# A nanobody against an Arm DNA-binding domain-containing protein

The target was an Arm DNA-binding domain-containing protein from Mucilaginibacter, possibly just one domain of it: MIEKSFGYFFFLKQTKNKCDDVRFIYLKITVNGKSNEISTKRKCEPSKWDARSGRVNGSNVATKELNRFLNVFAMQVYQAKRWLMENKKEVSAQALKEVMTGNYGKPRIIS

The starting binder was this nanobody: EVQLVESGGGLVQAGGSLRLSCAASGSFSSIIFMGWYRQAPGKQRVVVASISSGGDTLYSNSVKGRFTISRDNAKNTVYLQMNSLKPEDTAVYYCWLWDSNNNDYWGQGTQVTVSS

This is the structural model for those sequences.
């Protein structure tokens, strides 16, 4: 089956330690049924998180800044996808993660 | 059908300024991002700047501090103010948008030429 699918969403990752009630925000990228995850390294209280939009509810300054950061993070997914396409590379969740984290085309120097 | 119409390109001396405009029209879902890519002769098309519907911006390092992207949501229009232009900014500049259905659309491009 040939299917071109691409999606991403932000979600709160469950923590193992309950020192506080905040969770890290992660981006899940899925391409043709295969997924990978990237930590945004930002946190959110679950009670403020809107899972449908993948954004934080509210209008205060801190909320607007966090949602702005998430918007920029999403722009980087699109830019990574476009970069792979323009360079005639296969778009995969792993490749997108590598481009976004600055690790694409590194490290496996074959001698 | 979706149309993106660029304007404002041209020939300018190094150190000069240009302002690009791009208006989106037609039948598309809610715009998530708009922005500009450019393609220099013999090179691949690369990102210049992007802006979200909420006004969040992202610039390539080569233009940060010199270019400013802005948008008018009511007109579905994006602008690129290009200051302190250098010969290496010479390229065809493409407007693009990305909608809420994960579709992207591209303009035909406008030539920017920066002479030394």
């Amino acid at each position: 089956m040939i299917e071109k699918s691409f999606g991403y969403f932000f979600f709160l990752k469950q923590t193992k330690n309950k020192c506080d009630d905040v969770r890290f925000i992660y981006l899940k990228i899925t391409v043709n049924g295969k997924s990978n995850e990237i930590s945004t390294k930002r946190k959110c209280e679950p009670s403020k998180w809107d899972a449908r939009s993948g954004r934080v509810n509210g209008s205060n300054v801190a909320t607007k800044e966090l949602n702005r950061f998430l918007n920029v993070f999403a722009m980087q997914v699109y830019q990574a996808k476009r970069w792979l396409m323009e360079n005639k590379k296969e778009v995969s969740a792993q490749a997108l993660k590598e481009v976004m984290t600055g690790n694409y085309g590194k490290p496996r120097i074959i001698s | 059908e979706v149309q993106l119409v660029e304007s404002g390109g041209g020939l300018v001396q190094a150190g000069g300024s240009l302002r690009l405009s791009c208006a989106a029209s037609g039948s598309f879902s809610s715009i998530i991002f708009m922005g500009w890519y450019r393609q220099a002769p013999g090179k691949q098309r690369v990102v210049v700047a992007s802006i979200s519907s909420g006004g969040d911006t992202l610039y390539s390092n080569s233009v940060k501090g010199r270019f400013t992207i802005s948008r008018d949501n009511a007109k579905n229009t994006v602008y690129l103010q290009m200051n302190s232009l250098k010969p290496e900014d010479t390229a065809v500049y493409y407007c693009w948008l990305w909608d809420s259905n994960n579709n992207d659309y591209w303009g035909q491009g406008t030539q920017v030429t920066v002479s030394s």

The site lay along a helical stretch of the target, from R68 to N87, and reached onto a strand carrying F6 and Y8. The nanobody met it with all three CDR loops and part of its framework. Residues are numbered sequentially along each chain, without an antibody numbering scheme.

All structures and binding effects here were computed, not measured. Each trial mutated the incumbent, the best design so far, and was compared with it.

## 1. I51L and D104L

Binder I51, in CDR2, only grazed target M75. Binder D104, in CDR3, lay against target Y78, hydrogen-bonded to it and formed a salt bridge with target R82.

Together the mutations were predicted to diminish binding, and the variant could not be placed reliably. Leucine can make neither of aspartate's polar interactions, a plausible cause, although I51L may have contributed.

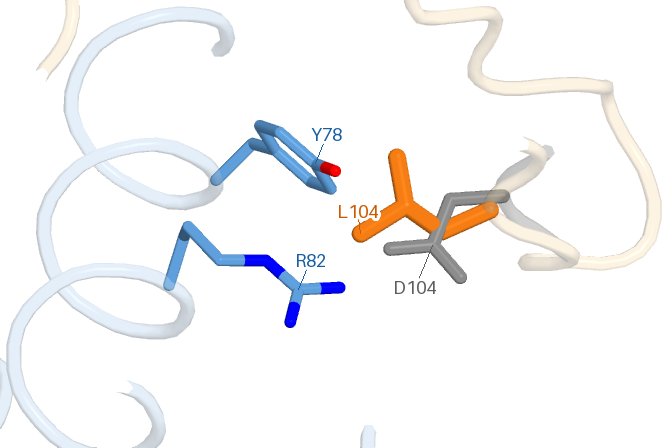
D104L laid onto the incumbent's pose, with the old side chain gray, the new one orange, and target Y78 and R82 blue. Each close-up shows one of several predicted models, with close polar atoms joined by dashes; the description keeps to bonds found in a majority of the models.

## 2. F33Y and L58Y

In CDR1, binder F33 rested on target A74 and M75. Binder L58, in CDR2, also touched that methionine.

The result was a predicted loss, with no dependable binding geometry. Both tyrosines brought hydroxyl groups toward a nonpolar patch, and one added considerable bulk. Either could have been responsible.

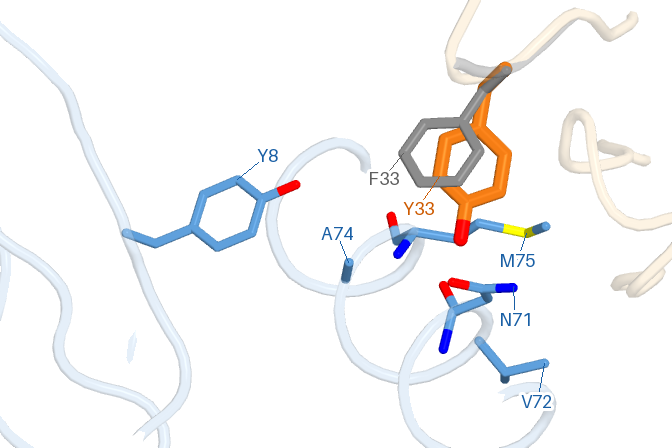
F33Y superimposed on the incumbent's pose near target N71, A74 and M75.

## 3. W98E

The large ring of binder W98, in CDR3, contacted the target aromatics F6, Y8 and Y78.

Glutamate was predicted to diminish binding, and the complex became uncertain. In this design, giving up the aromatic packing apparently cost more than a carboxylate could return.

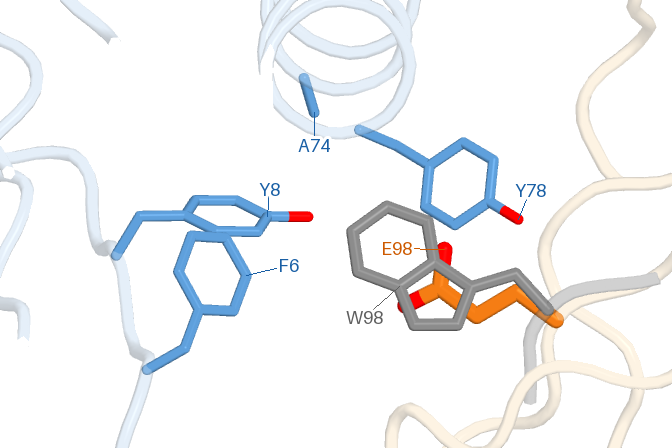
W98E laid onto the incumbent's pose beside target F6, Y8 and Y78.

## 4. S50L

Binder S50, in CDR2, formed a hydrogen bond with target Q79.

A predicted loss followed, and no convincing arrangement of the two proteins emerged. Leucine lacks the hydroxyl and needs much more room, so it may have crowded a position suited to a small residue.

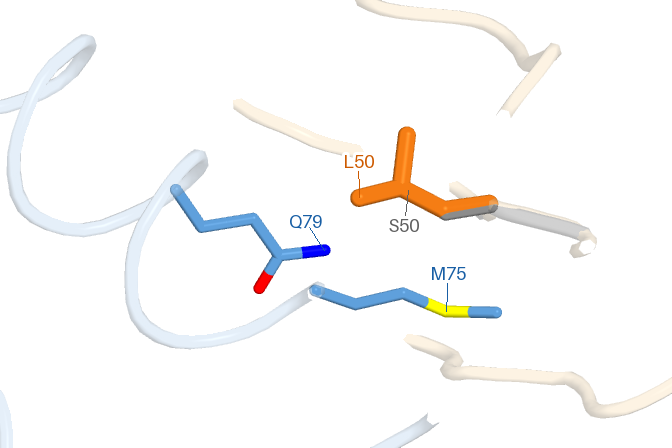
S50L overlaid on the incumbent's pose, with target M75 and Q79.

## 5. I51T and L58F

Both CDR2 residues bordered target M75, with binder I51 brushing it and L58 making firmer contact.

This pair was predicted to diminish binding and left the pose unresolved. A rigid ring at 58 may have fitted poorly, while threonine at 51 may have weakened the loop's hydrophobic support. The trial could not separate these effects.

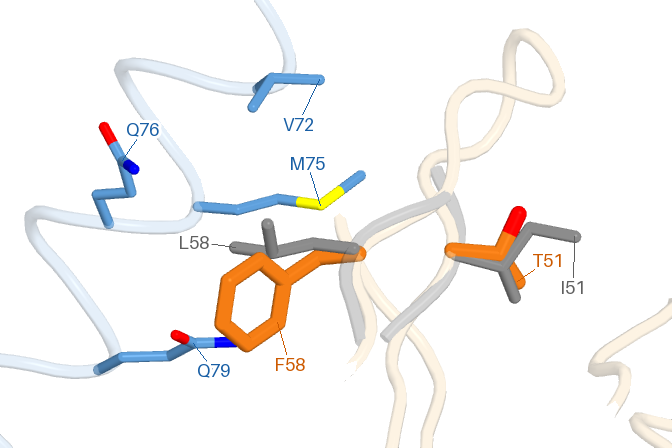
L58F and I51T laid onto the incumbent's pose near target V72, M75, Q76 and Q79.

## 6. D104Q

Binder D104 linked target Y78 and R82. Glutamine lengthened the side chain and removed its charge while preserving its ability to hydrogen-bond.

The outcome was a predicted loss, without a trustworthy pose. Polarity alone seemed insufficient here, which suggested that the negative charge mattered.

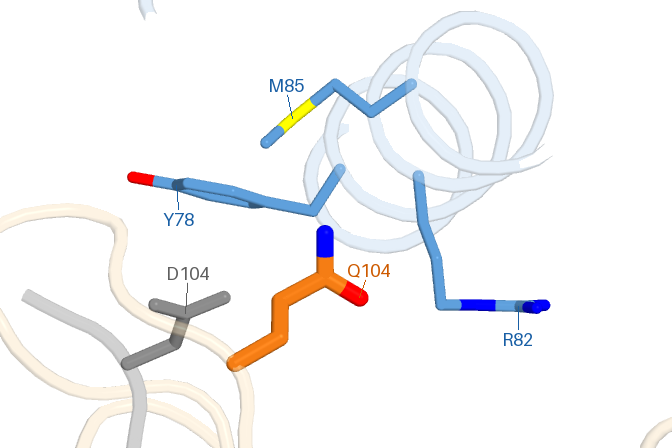
D104Q with target Y78, R82 and M85.

## 7. I32L and D104E

Binder I32, in CDR1, had no consistent contact with the target. Binder D104 held target Y78 and R82, and glutamate extended its acid by one carbon.

The pair was predicted to boost binding and became the incumbent. Binder L32 now reached target Y78. E104 kept the salt bridge to target R82 but let go of Y78, which gained a hydrogen bond from binder N102. Binder D56 stopped packing against target N71. Added nonpolar contact with the charge preserved could explain the gain, but neither mutation was tested alone.

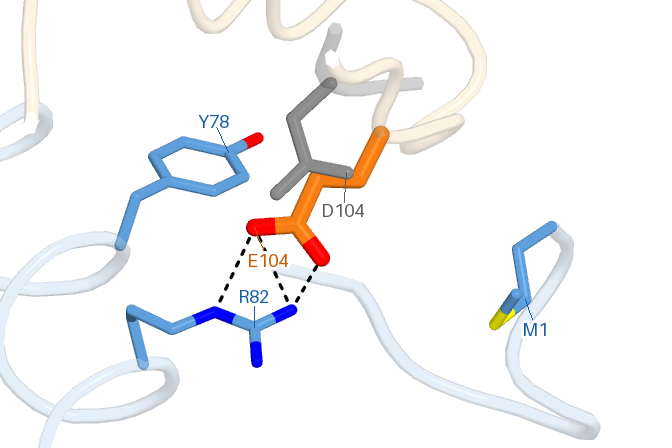
D104E beside target Y78 and R82.

## 8. E104M

In the new incumbent, binder E104 paired with target R82. Methionine offered similar length and flexibility without a charge.

The predicted loss was large, and the binder's placement became unreliable. Reach alone evidently could not stand in for the salt bridge.

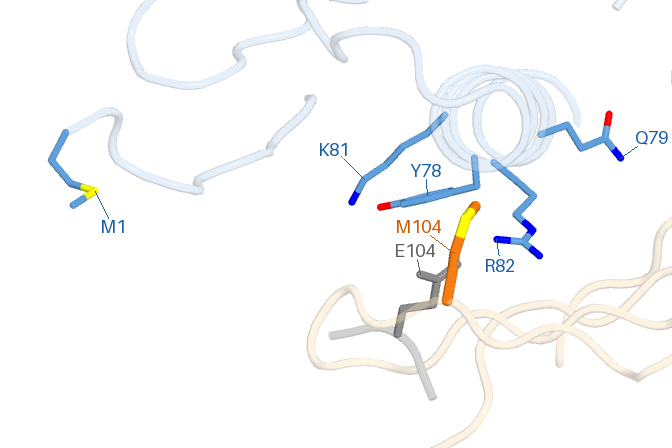
E104M among target Y78, Q79, K81 and R82.

## 9. E104F

Phenylalanine replaced the binder's acidic partner for target R82. Aromatic rings can associate with arginine through cation–π interactions.

Here the ring was predicted to diminish binding sharply. No well-defined complex was found, and any such attraction presumably fell short of the ion pair it replaced.

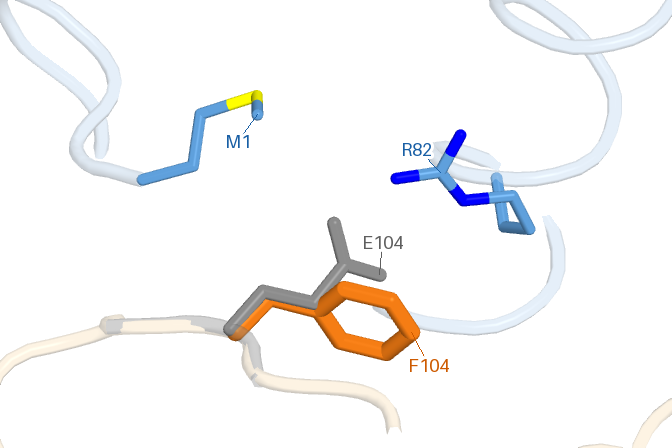
E104F superimposed on the incumbent's pose, with target M1 and R82.

## 10. E104V

Binder E104, salt-bridged to target R82, was exchanged for a short, branched, nonpolar residue.

Valine produced a large predicted loss and no credible pose. With neutral side chains of such different shapes all faring poorly, the missing charge was the likeliest common cause.

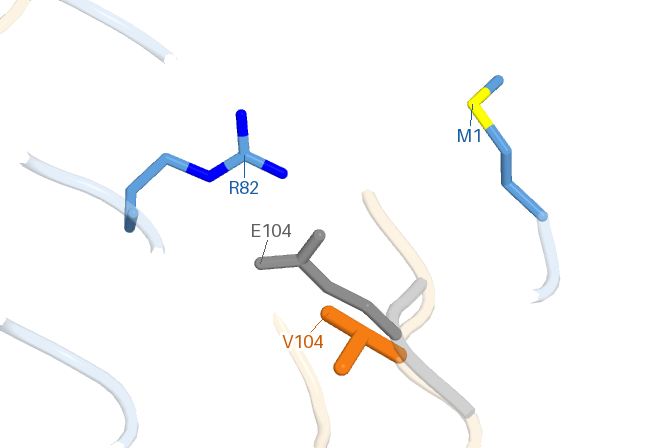
E104V laid onto the incumbent's pose near target M1 and R82.

## 11. S52V

Binder S52, in CDR2, sat against target M75.

Valine was predicted to diminish binding greatly, leaving the complex ill-defined. A nonpolar residue might have been expected to suit methionine, so that contact did not explain the result. Branching or the missing hydroxyl may have disturbed the loop.

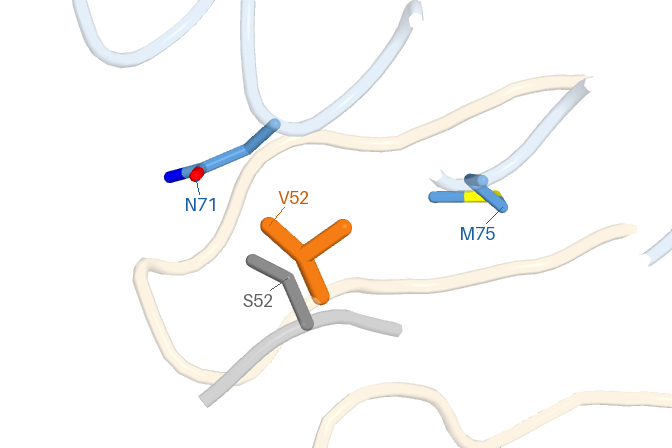
S52V next to target N71 and M75.

## 12. I51W and L58W

Binder I51 was at the fringe of target M75, while binder L58 now lay against both M75 and Q79 of the target.

The two tryptophans brought a large predicted loss, and no pose could be trusted. They probably overfilled the space in and around CDR2, though the share of each was unknown.

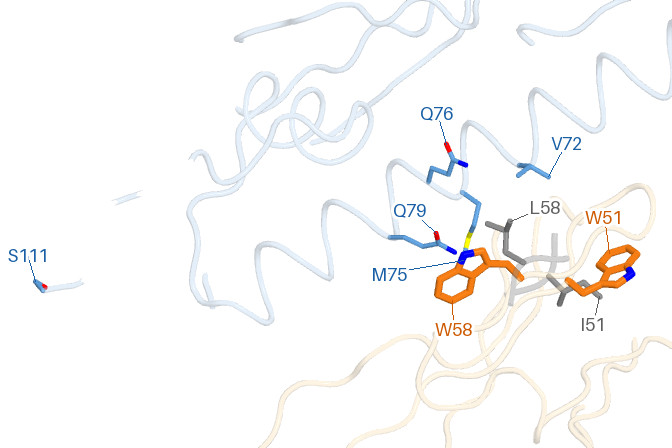
L58W and I51W near target V72, M75, Q76 and Q79.

## 13. S50R and N102L

Binder S50 hydrogen-bonded to target Q79. Binder N102, in CDR3, touched target F6 and hydrogen-bonded to its backbone and to target Y78.

Binding was predicted to diminish steeply, with no settled docking arrangement. Leucine could not reproduce asparagine's hydrogen bonds, and arginine added bulk and positive charge facing a helix already rich in basic residues. Either change might have sufficed.

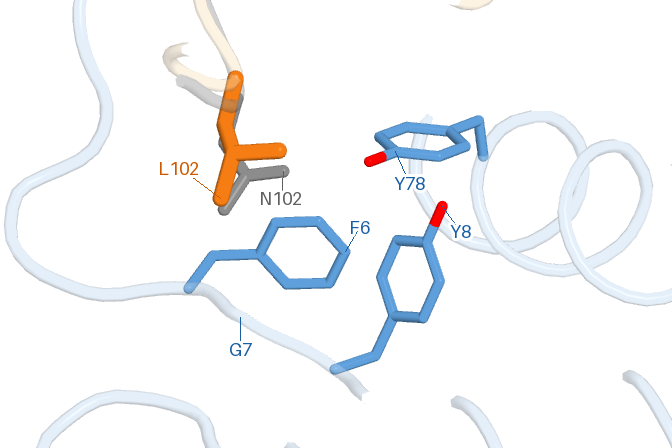
N102L overlaid on the incumbent's pose, with target F6, G7, Y8 and Y78.

## 14. W98E

The mutation of trial 3 was now made in the design carrying L32 and E104. In this setting binder W98 lay against target Y78 and K81.

It gave a large predicted gain and was carried forward. E98 both touched and hydrogen-bonded to target Y78. Binder F33 gained contact with target N71, and binder Q44 with target E86. Binder R45 traded its salt bridge with E86 for a backbone hydrogen bond. The hydrogen bonds from binder S50 to target Q79 and from binder N102 to target Y78 disappeared.

The reversal showed that the mutation depended on its background. With I32L and D104E present, the tryptophan no longer contacted target F6 and Y8, so removing it may have cost less. An acid may also have suited the neighborhood of target K81.

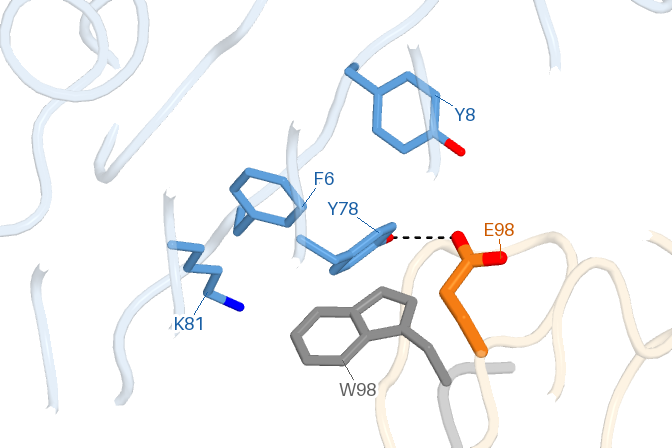
W98E with target F6, Y8, Y78 and K81.

## 15. F33L

The ring of binder F33 now covered target N71, A74 and M75.

Leucine was predicted to boost binding, and this variant became the incumbent. L33 kept target A74 and M75 and exchanged N71 for Y78. The backbone of binder T57 gained a hydrogen bond to target R68, binder L58 reached target V72, and binder E98 reached target Y8. A smaller side chain that was still hydrophobic probably let the neighboring loops seat more closely.

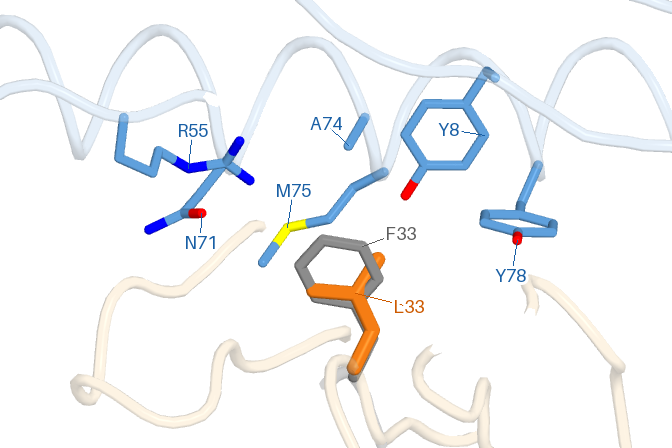
F33L beside target N71, A74, M75 and Y78.

## 16. L58W

Binder L58 nestled against target V72 and M75. This time tryptophan was introduced on its own.

The predicted loss was large. The binder shifted, and W58 retained only target V72. Binder L33 left target A74 and Y78 for N71, while framework residues Y37 and V47 met target M75, with Y37 leaving target R82. The ring seemed too bulky for the original fit, consistent with the paired trials that put aromatics here.

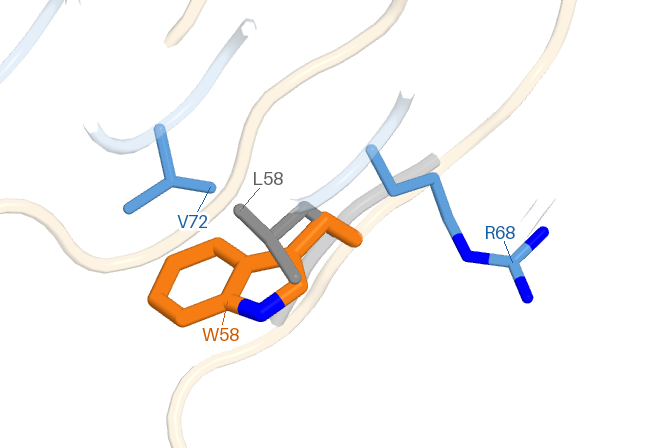
L58W near target R68 and V72, with the old binder laid onto the new pose.

## 17. E98I

Binder E98 lay against target Y8 and Y78 and hydrogen-bonded to both.

Isoleucine was predicted to diminish binding. It still touched target Y78 but made neither hydrogen bond. Binder R45 regained its salt bridge with target E86, S50 its hydrogen bond to target Q79, and D56 its packing against target N71. Other contacts went, including binder L33's with target A74. In this background the two tyrosines apparently favored a hydrogen-bond acceptor over a purely nonpolar neighbor.

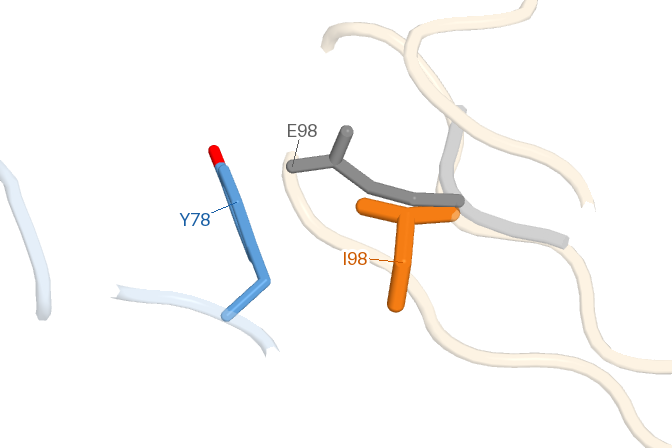
E98I beside target Y78, with the old binder laid onto the new pose.

## 18. E104F

Phenylalanine was tried at 104 in the current incumbent, where binder E104 rested on target Y78 and formed its salt bridge with target K81 rather than R82.

A large predicted loss resulted, and the pose was no longer dependable. The acid appeared to matter whichever basic residue it engaged.

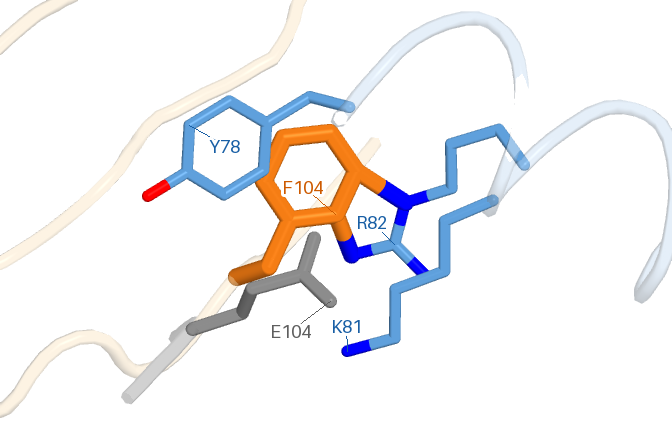
E104F with target Y78, K81 and R82.

## What the target wants

The best design was that of trial 15, carrying I32L, F33L, W98E and D104E. Its interface was modelled with confidence, and it showed a large predicted gain in binding over the start.

Its sequence was: EVQLVESGGGLVQAGGSLRLSCAASGSFSSILLMGWYRQAPGKQRVVVASISSGGDTLYSNSVKGRFTISRDNAKNTVYLQMNSLKPEDTAVYYCWLEDSNNNEYWGQGTQVTVSS

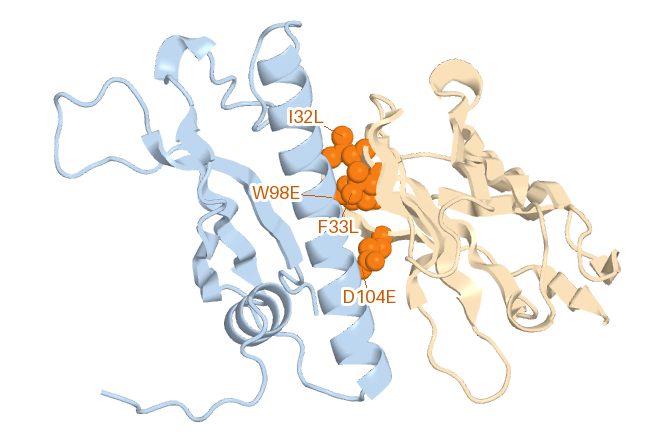
The final complex, with the target pale blue, the binder pale orange and the side chains that differ from the start as orange spheres.

The predictions favored, most consistently, an acid at binder position 104, facing target K81 and R82. Every neutral replacement fared worse, even glutamine. They also favored moderately sized hydrophobic residues on the patch formed by target V72, A74, M75 and Y78, with leucine at both 33 and 58.

Target Y78 was a hub, contacted by binder L33, W96, E98 and E104. Glutamate at 98 bridged it to target Y8, but was favored only once L32 and E104 were present. L32 itself had no steady contact in the final model, so its own contribution remained uncertain.

Around this center, binder N102 held the target strand at F6 to Y8, and binder S52, D56 and T57 made hydrogen bonds to target N71 or R68. The framework covered the far end of the site, with Y37 and W106 on target R82, V47 on Q79, and Q44 and R45 at E86 and N87, although binder R45 also sat near the like charge of target R82.

The predictions argued against neutralizing position 104, putting aromatic bulk at 58, or enlarging the serines at 50 and 52. Changes at 51 and 102 appeared only in losing pairs, so the case against them was weaker.